# Fitting a helical minibinder to a UPF0234 protein

Aromatic rings favor greasy company, while charged side chains prefer water or a polar partner. The site considered here, on the UPF0234 protein ASE45_15495 from Pseudomonadota, mixes the two: its phenylalanines sit among acidic, basic and amide groups. A binder has to cover the rings while accommodating their neighbors.

Target sequence: MPSFDVVSEVDTHELTNAVDQANRELSTRFDFKGVEAKFELDDKFINQSAPSEFQLKQMQDILRARLIARGIDGRCLEFGDIETNLAGARQKITVQQGIEQKLAKKIVAAIKDAKLKVEAQINGDKLRINGKKRDDLQTAIALLKAGDFERPLQFDNFRD

The starting design is a helical minibinder of 85 residues: MSRREREIRQLQRQQRRMRRLYERYRGRLGEHDRRELEAMLQVFDAALEAAEEVEDDDEFFYQLVRYARKVRRMFLAYLRRALAQ

All structures and binding effects here are computed predictions, with no experimental measurements behind them.

The binder faces the target with its second and third helices. Its A46, A47, A50 and L64 surround the target's loop residue F30, while its M40, V43, V71 and M74 meet the target's helical F54. Binder R35, E36 and Y67 supply hydrogen bonds.

Each round makes replacements in the working design, the best so far, and is judged against it. Replacements always refer to the binder.

## Round 1: E31L and L64Y

This pair is predicted to be very harmful. Binder E31, in the second helix, only grazes target L86, while L64, in the third, rests against target F30. The variant cannot be placed reliably on the target. Tyrosine may be too bulky for the leucine's space, but the two effects cannot be separated, and the starting design stays.

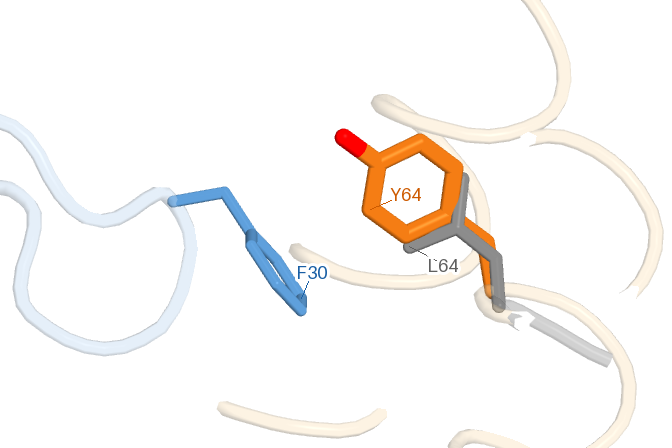
L64Y beside target F30, with the old side chain in gray, the new one in orange and target residues in blue. The close-ups each come from a single predicted structure, whose polar contacts are dashed; the text goes by what most predictions agree on, which may be fewer bonds.

## Round 2: A50Q and Y67R

Together, A50Q and Y67R are predicted to be harmful. Binder A50 touches target F30, and Y67 lies against target F30 and D31 while hydrogen bonding to D31 and Q58. No dependable binding arrangement emerges afterward. Both replacements bring long polar chains to an aromatic ring, a plausible mismatch, and neither is kept.

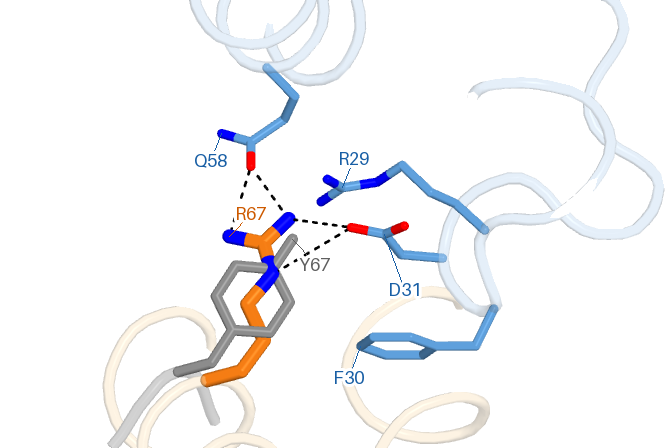
Y67R with target R29, F30, D31 and Q58.

## Round 3: Q42H

Q42H is predicted to be harmless, with no clear gain. The second-helix glutamine only brushes target K33, V35 and Q55. Histidine hydrogen bonds to the K33 backbone and leans on V35, and binder A39 gains contact with target Q55. These additions do not translate into an advantage, so Q42 remains.

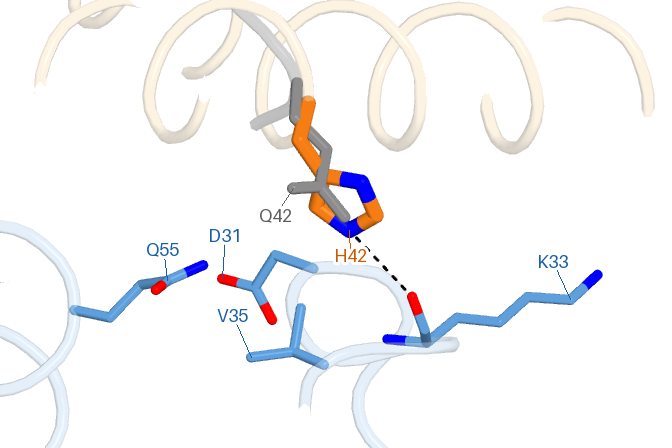
Q42H with target D31, K33, V35 and Q55.

## Round 4: E36N, M40P and Y67F

The combination is predicted to be severely harmful. Binder E36 sits against target S52 and E53 and hydrogen bonds to the backbone of E53 and F54, while M40 covers the F54 ring. With the replacements, the binder's position becomes uncertain. Asparagine shortens the reach at 36, proline tends to disrupt a helix, and phenylalanine lacks Y67's hydroxyl. Any of these could contribute, and all are discarded.

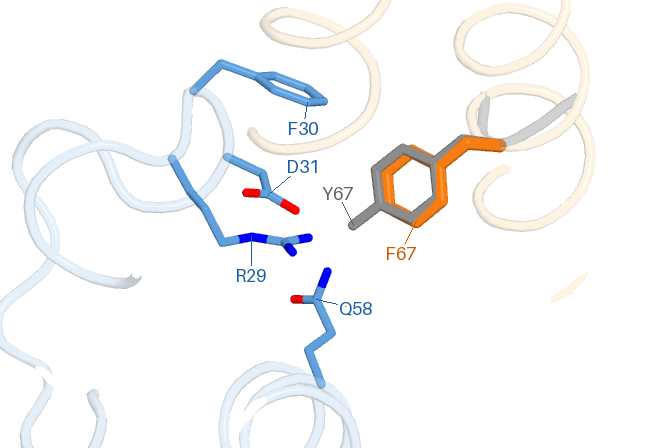
Y67F, laid onto the earlier design's pose, with target R29, F30, D31 and Q58.

## Round 5: E36Q, A50H and L64V

These three replacements are predicted to be very harmful, and the model offers no trustworthy complex. Glutamine keeps E36's length but removes its charge, which could weaken the hydrogen bonds to the target backbone. Meanwhile, two neighbors of target F30 change size, with position 50 growing and 64 shrinking. The cause stays unresolved and the working design stands.

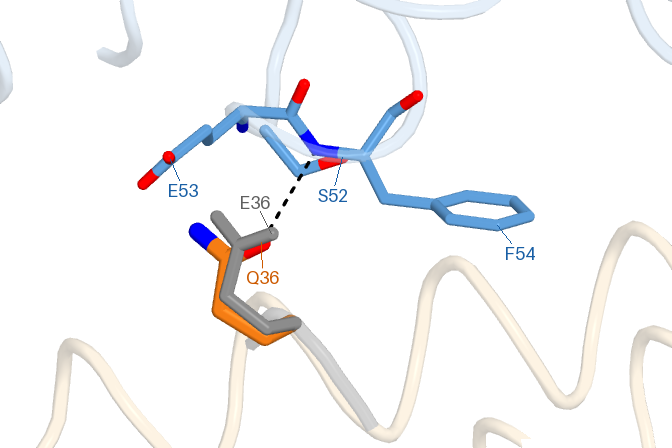
E36Q with target S52, E53 and F54.

## Round 6: A39V, M40A and A46R

This set is also predicted to be strongly harmful. Binder A39 lies just within reach of target S52, F54 and Q55, M40 contacts target F54, and A46 contacts F30. The variant finds no convincing fit and is dropped. It may be crowded where the alanines grow, or hollow where the methionine shrinks.

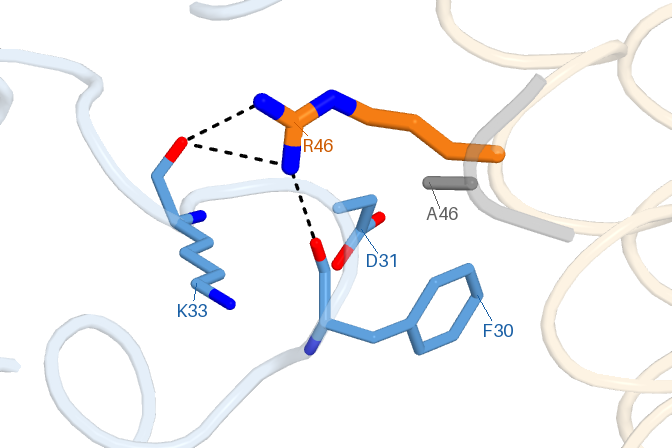
A46R with target F30, D31 and K33.

## Round 7: E36R

On its own, E36R is predicted to be very harmful. Binder E36 sits near the like charge of target E53, so a positive residue might look attractive, yet arginine leaves no credible bound structure. The likely explanation lies in the backbone: glutamate can accept hydrogen bonds from the NH groups of target E53 and F54, whereas arginine's side chain is a donor. E36 stays.

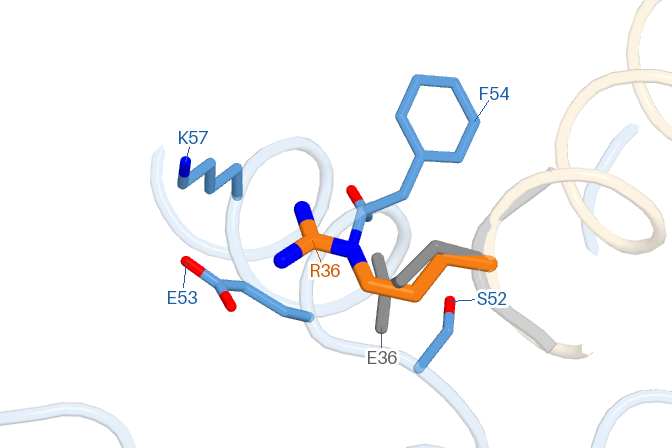
E36R, laid onto the earlier design's pose, with target S52, E53, F54 and K57.

## Round 8: A39G

Removing one methyl group with A39G is predicted to be highly harmful. The alanine's light contacts with target S52, F54 and Q55 hardly explain why the variant has no well-defined placement. Glycine may loosen the helix between binder E36 and M40, or the methyl may fill a useful space. Alanine is retained.

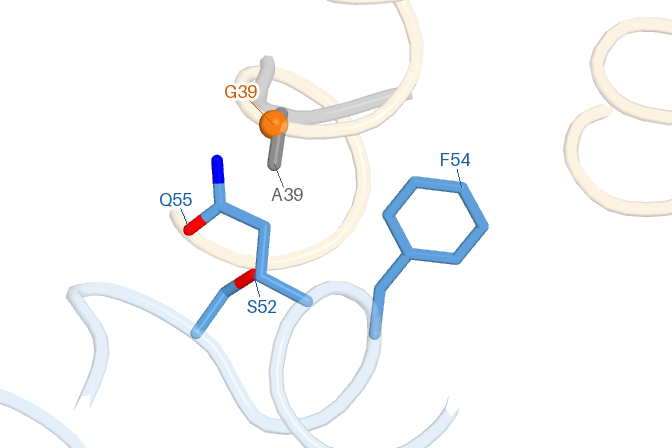
A39G with target S52, F54 and Q55.

## Round 9: M74K

M74K is predicted to be helpful and enters the working design. The third-helix methionine rests on target F54, while lysine only skims it. Reduced contact does not explain the gain. One possibility is that this position lies at the rim of the interface, where a charged tip can remain in water.

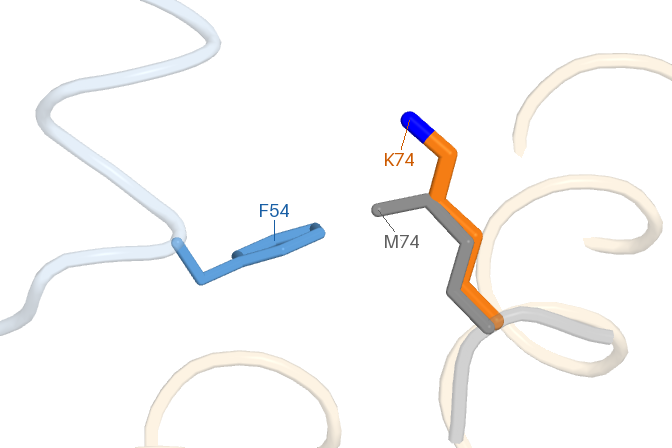
M74K beside target F54.

## Round 10: E36F and A39I

Making both positions larger and greasier is predicted to be very harmful. The model no longer settles on a complex. Phenylalanine cannot reproduce E36's hydrogen bonds to the backbone of target E53 and F54, and branched isoleucine may crowd the space by target S52 and Q55. Neither is carried forward.

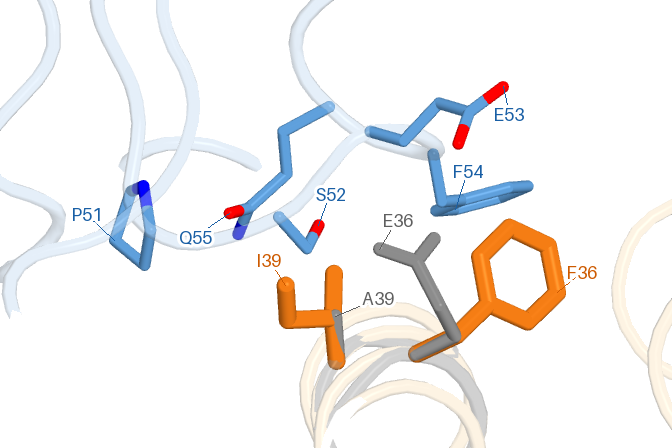
E36F and A39I, laid onto the earlier design's pose, with target P51, S52, E53, F54 and Q55.

## Round 11: Y67F

Alone, Y67F is predicted to be harmful. The ring still lies against target F30 and D31, but the hydrogen bonds to D31 and Q58 disappear with the hydroxyl. In these surroundings, with binder V43 also against target D31, the aspartate may be left covered without a polar partner. The working design keeps Y67.

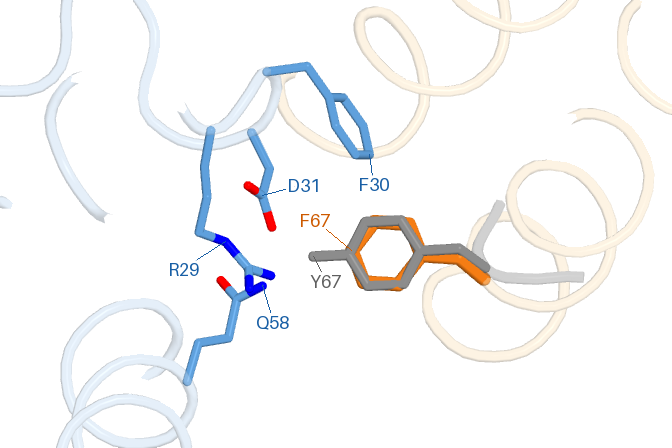
Y67F with target R29, F30, D31 and Q58.

## Round 12: Y67K

Lysine at the same position is predicted to be harmful too. It maintains contact with target F30 and D31 and forms a salt bridge to D31, but loses the tyrosine's hydrogen bond to Q58 and approaches positively charged target R29. That repulsion, or the missing ring, may outweigh the salt bridge. Y67K is set aside.

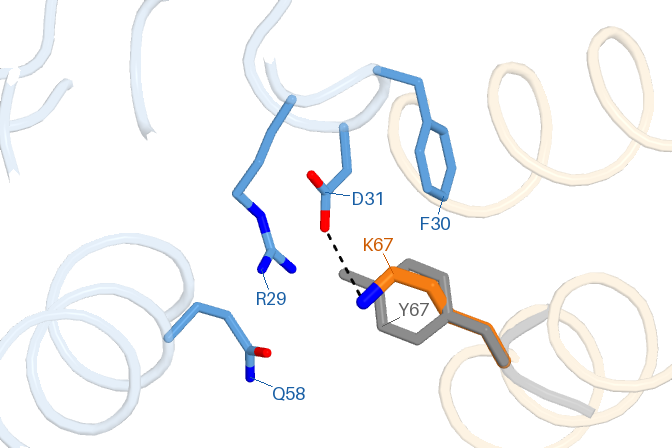
Y67K with target R29, F30, D31 and Q58.

## Round 13: V43S and Y67F

This pairing is predicted to be helpful, and both replacements are kept. In the second helix, V43 touches target D31 and F54, whereas serine touches only F54. Binder F67 contacts target F30 and D31, just as in round 11.

That round differs from this one only at position 43, so serine accounts for the turnaround when F67 is present. Withdrawing valine's greasy bulk may give target D31 better access to water, making the hydroxyl dispensable. How serine would fare alongside Y67 is untested.

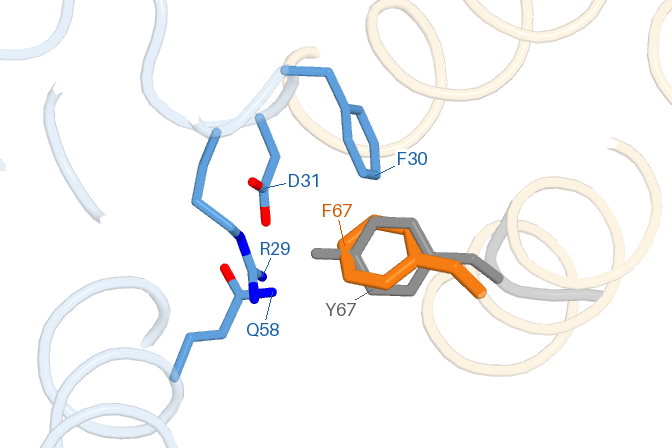
Y67F with target R29, F30, D31 and Q58.

## Round 14: S43V, A46G and Q63D

The trio is predicted to be severely harmful, leaving the binding geometry in doubt. S43V restores the valine and F67 pairing that fared poorly in round 11. A46G removes a methyl from beside target F30, and Q63D adds an acid at a third-helix position with no steady target contact. Valine is a suspect, but the others may share the blame. All three are rejected.

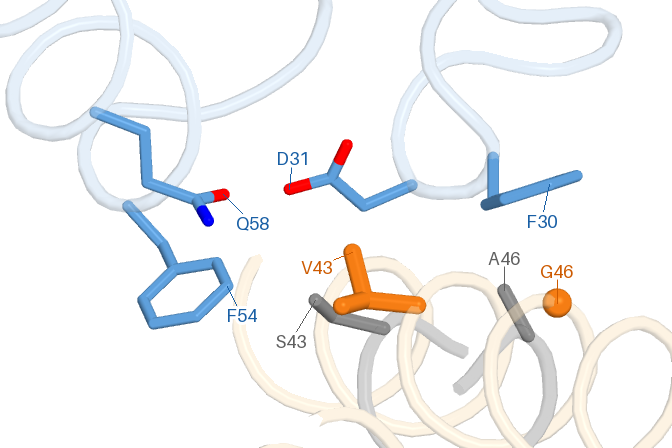
S43V and A46G with target F30, D31, F54 and Q58.

## Round 15: E31D, S43F and F67Q

These replacements are predicted to be harmful and are not adopted. Shortening binder E31 ends its faint contact with target L86. Binder F43 reaches target D31 as well as F54, and binder A39 gains contact with F54, but Q67 scarcely meets target F30 and loses D31. Less cover on F30 and renewed bulk against the aspartate could both be costly.

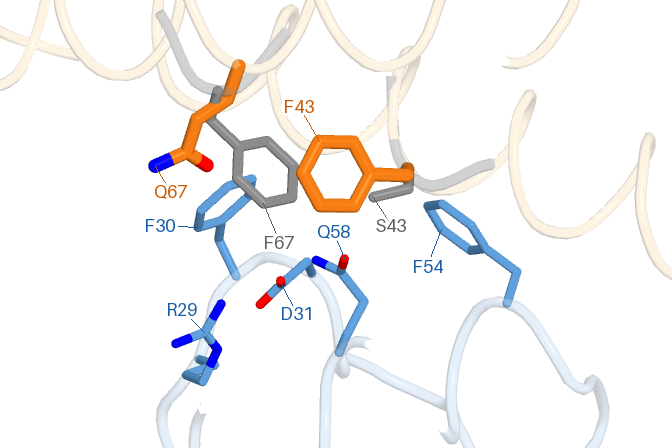
S43F and F67Q with target R29, F30, D31, F54 and Q58.

## Round 16: R35K, A47G and F67S

Together, these are predicted to be very harmful. Binder R35 hydrogen bonds to the backbone of target N85 and L86 and lies along L86, while A47 and F67 both contact target F30. The variant yields no reliable docking and is discarded. Lysine lacks arginine's broad hydrogen-bonding head, and the other replacements strip material from around F30, so there are several plausible causes.

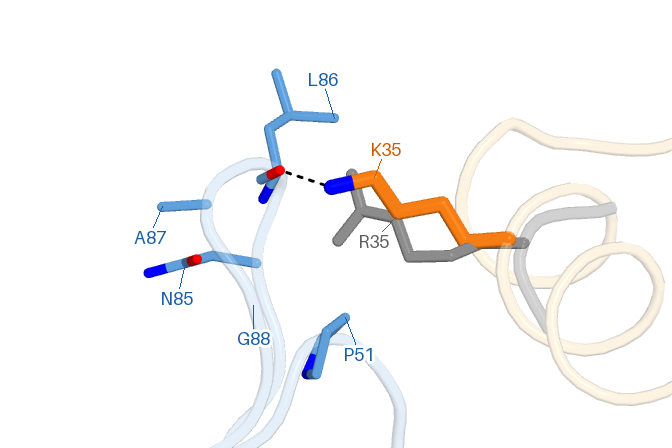
R35K with target P51, N85, L86, A87 and G88.

## Round 17: Q42H

In the updated working design, Q42H is again predicted to be harmless but essentially neutral. Histidine trades glutamine's glancing contacts for a firmer one with target V35, and binder A39 again meets target Q55. The hydrogen bond to the target K33 backbone is absent this time, suggesting it is marginal. Glutamine stays.

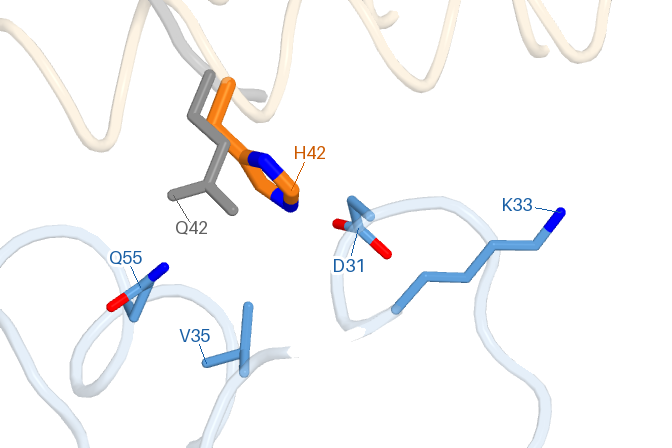
Q42H with target D31, K33, V35 and Q55.

## Round 18: Q42H, A46G and F60W

This combination is predicted to be helpful, and all three replacements are kept. Binder H42 contacts target V35 and hydrogen bonds to the K33 backbone. Glycine at 46 gives up most of alanine's contact with target F30, but W60 reaches that ring from the third helix, where F60 made no consistent contact. Binder A39 also meets target Q55, and binder E49 gains a salt bridge to target K33.

Since Q42H alone is neutral, the gain probably involves the other two, perhaps with glycine making room as tryptophan closes over F30. Neither is tested by itself.

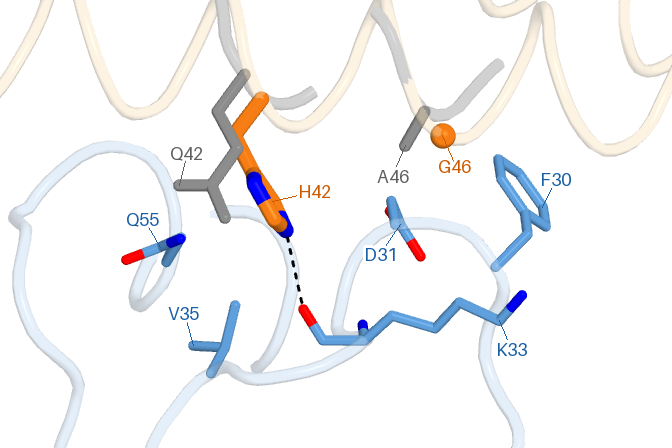
Q42H and A46G with target F30, D31, K33, V35 and Q55.

## The resulting design

The round 18 design is the best overall. It carries Q42H, V43S, A46G, F60W, Y67F and M74K, is predicted to be far better than the start, and has a confidently modelled interface.

Final sequence: MSRREREIRQLQRQQRRMRRLYERYRGRLGEHDRRELEAMLHSFDGALEAAEEVEDDDEWFYQLVRFARKVRRKFLAYLRRALAQ

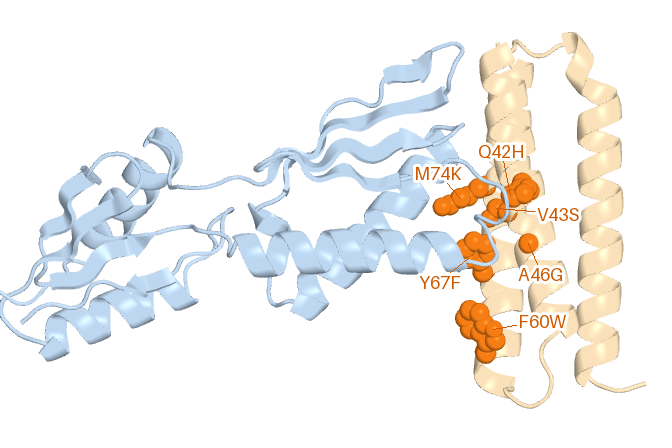
The whole final complex, with the target in pale blue, the binder in pale orange and side chains that differ from the start as orange spheres.

## What this target wants

The predictions favor close, mostly nonpolar cover for both target phenylalanines. Around F30, the binder uses small A47 and A50, aliphatic L64, and aromatic W60 and F67. Around F54, it uses A39, M40, S43 and V71, with lysine preferred to methionine at 74. Several of these positions change only in groups or not at all, so their individual needs are less certain.

Among polar contacts, the best supported is binder E36, whose hydrogen bonds to the backbone of target E53 and F54 appear to be worth the nearby like charge. Binder R35 bonds to the target N85 backbone, while H42 and E49 engage target K33, though their separate benefits are unproven.

Binder positions 43 and 67 are best chosen together beside target D31: the predictions favor a ring at 67, and small, polar serine at 43 when that ring is phenylalanine. They argue against arginine at 36, glycine at 39 and lysine at 67, and suggest caution with proline in the second helix or large side chains at 39 and 50.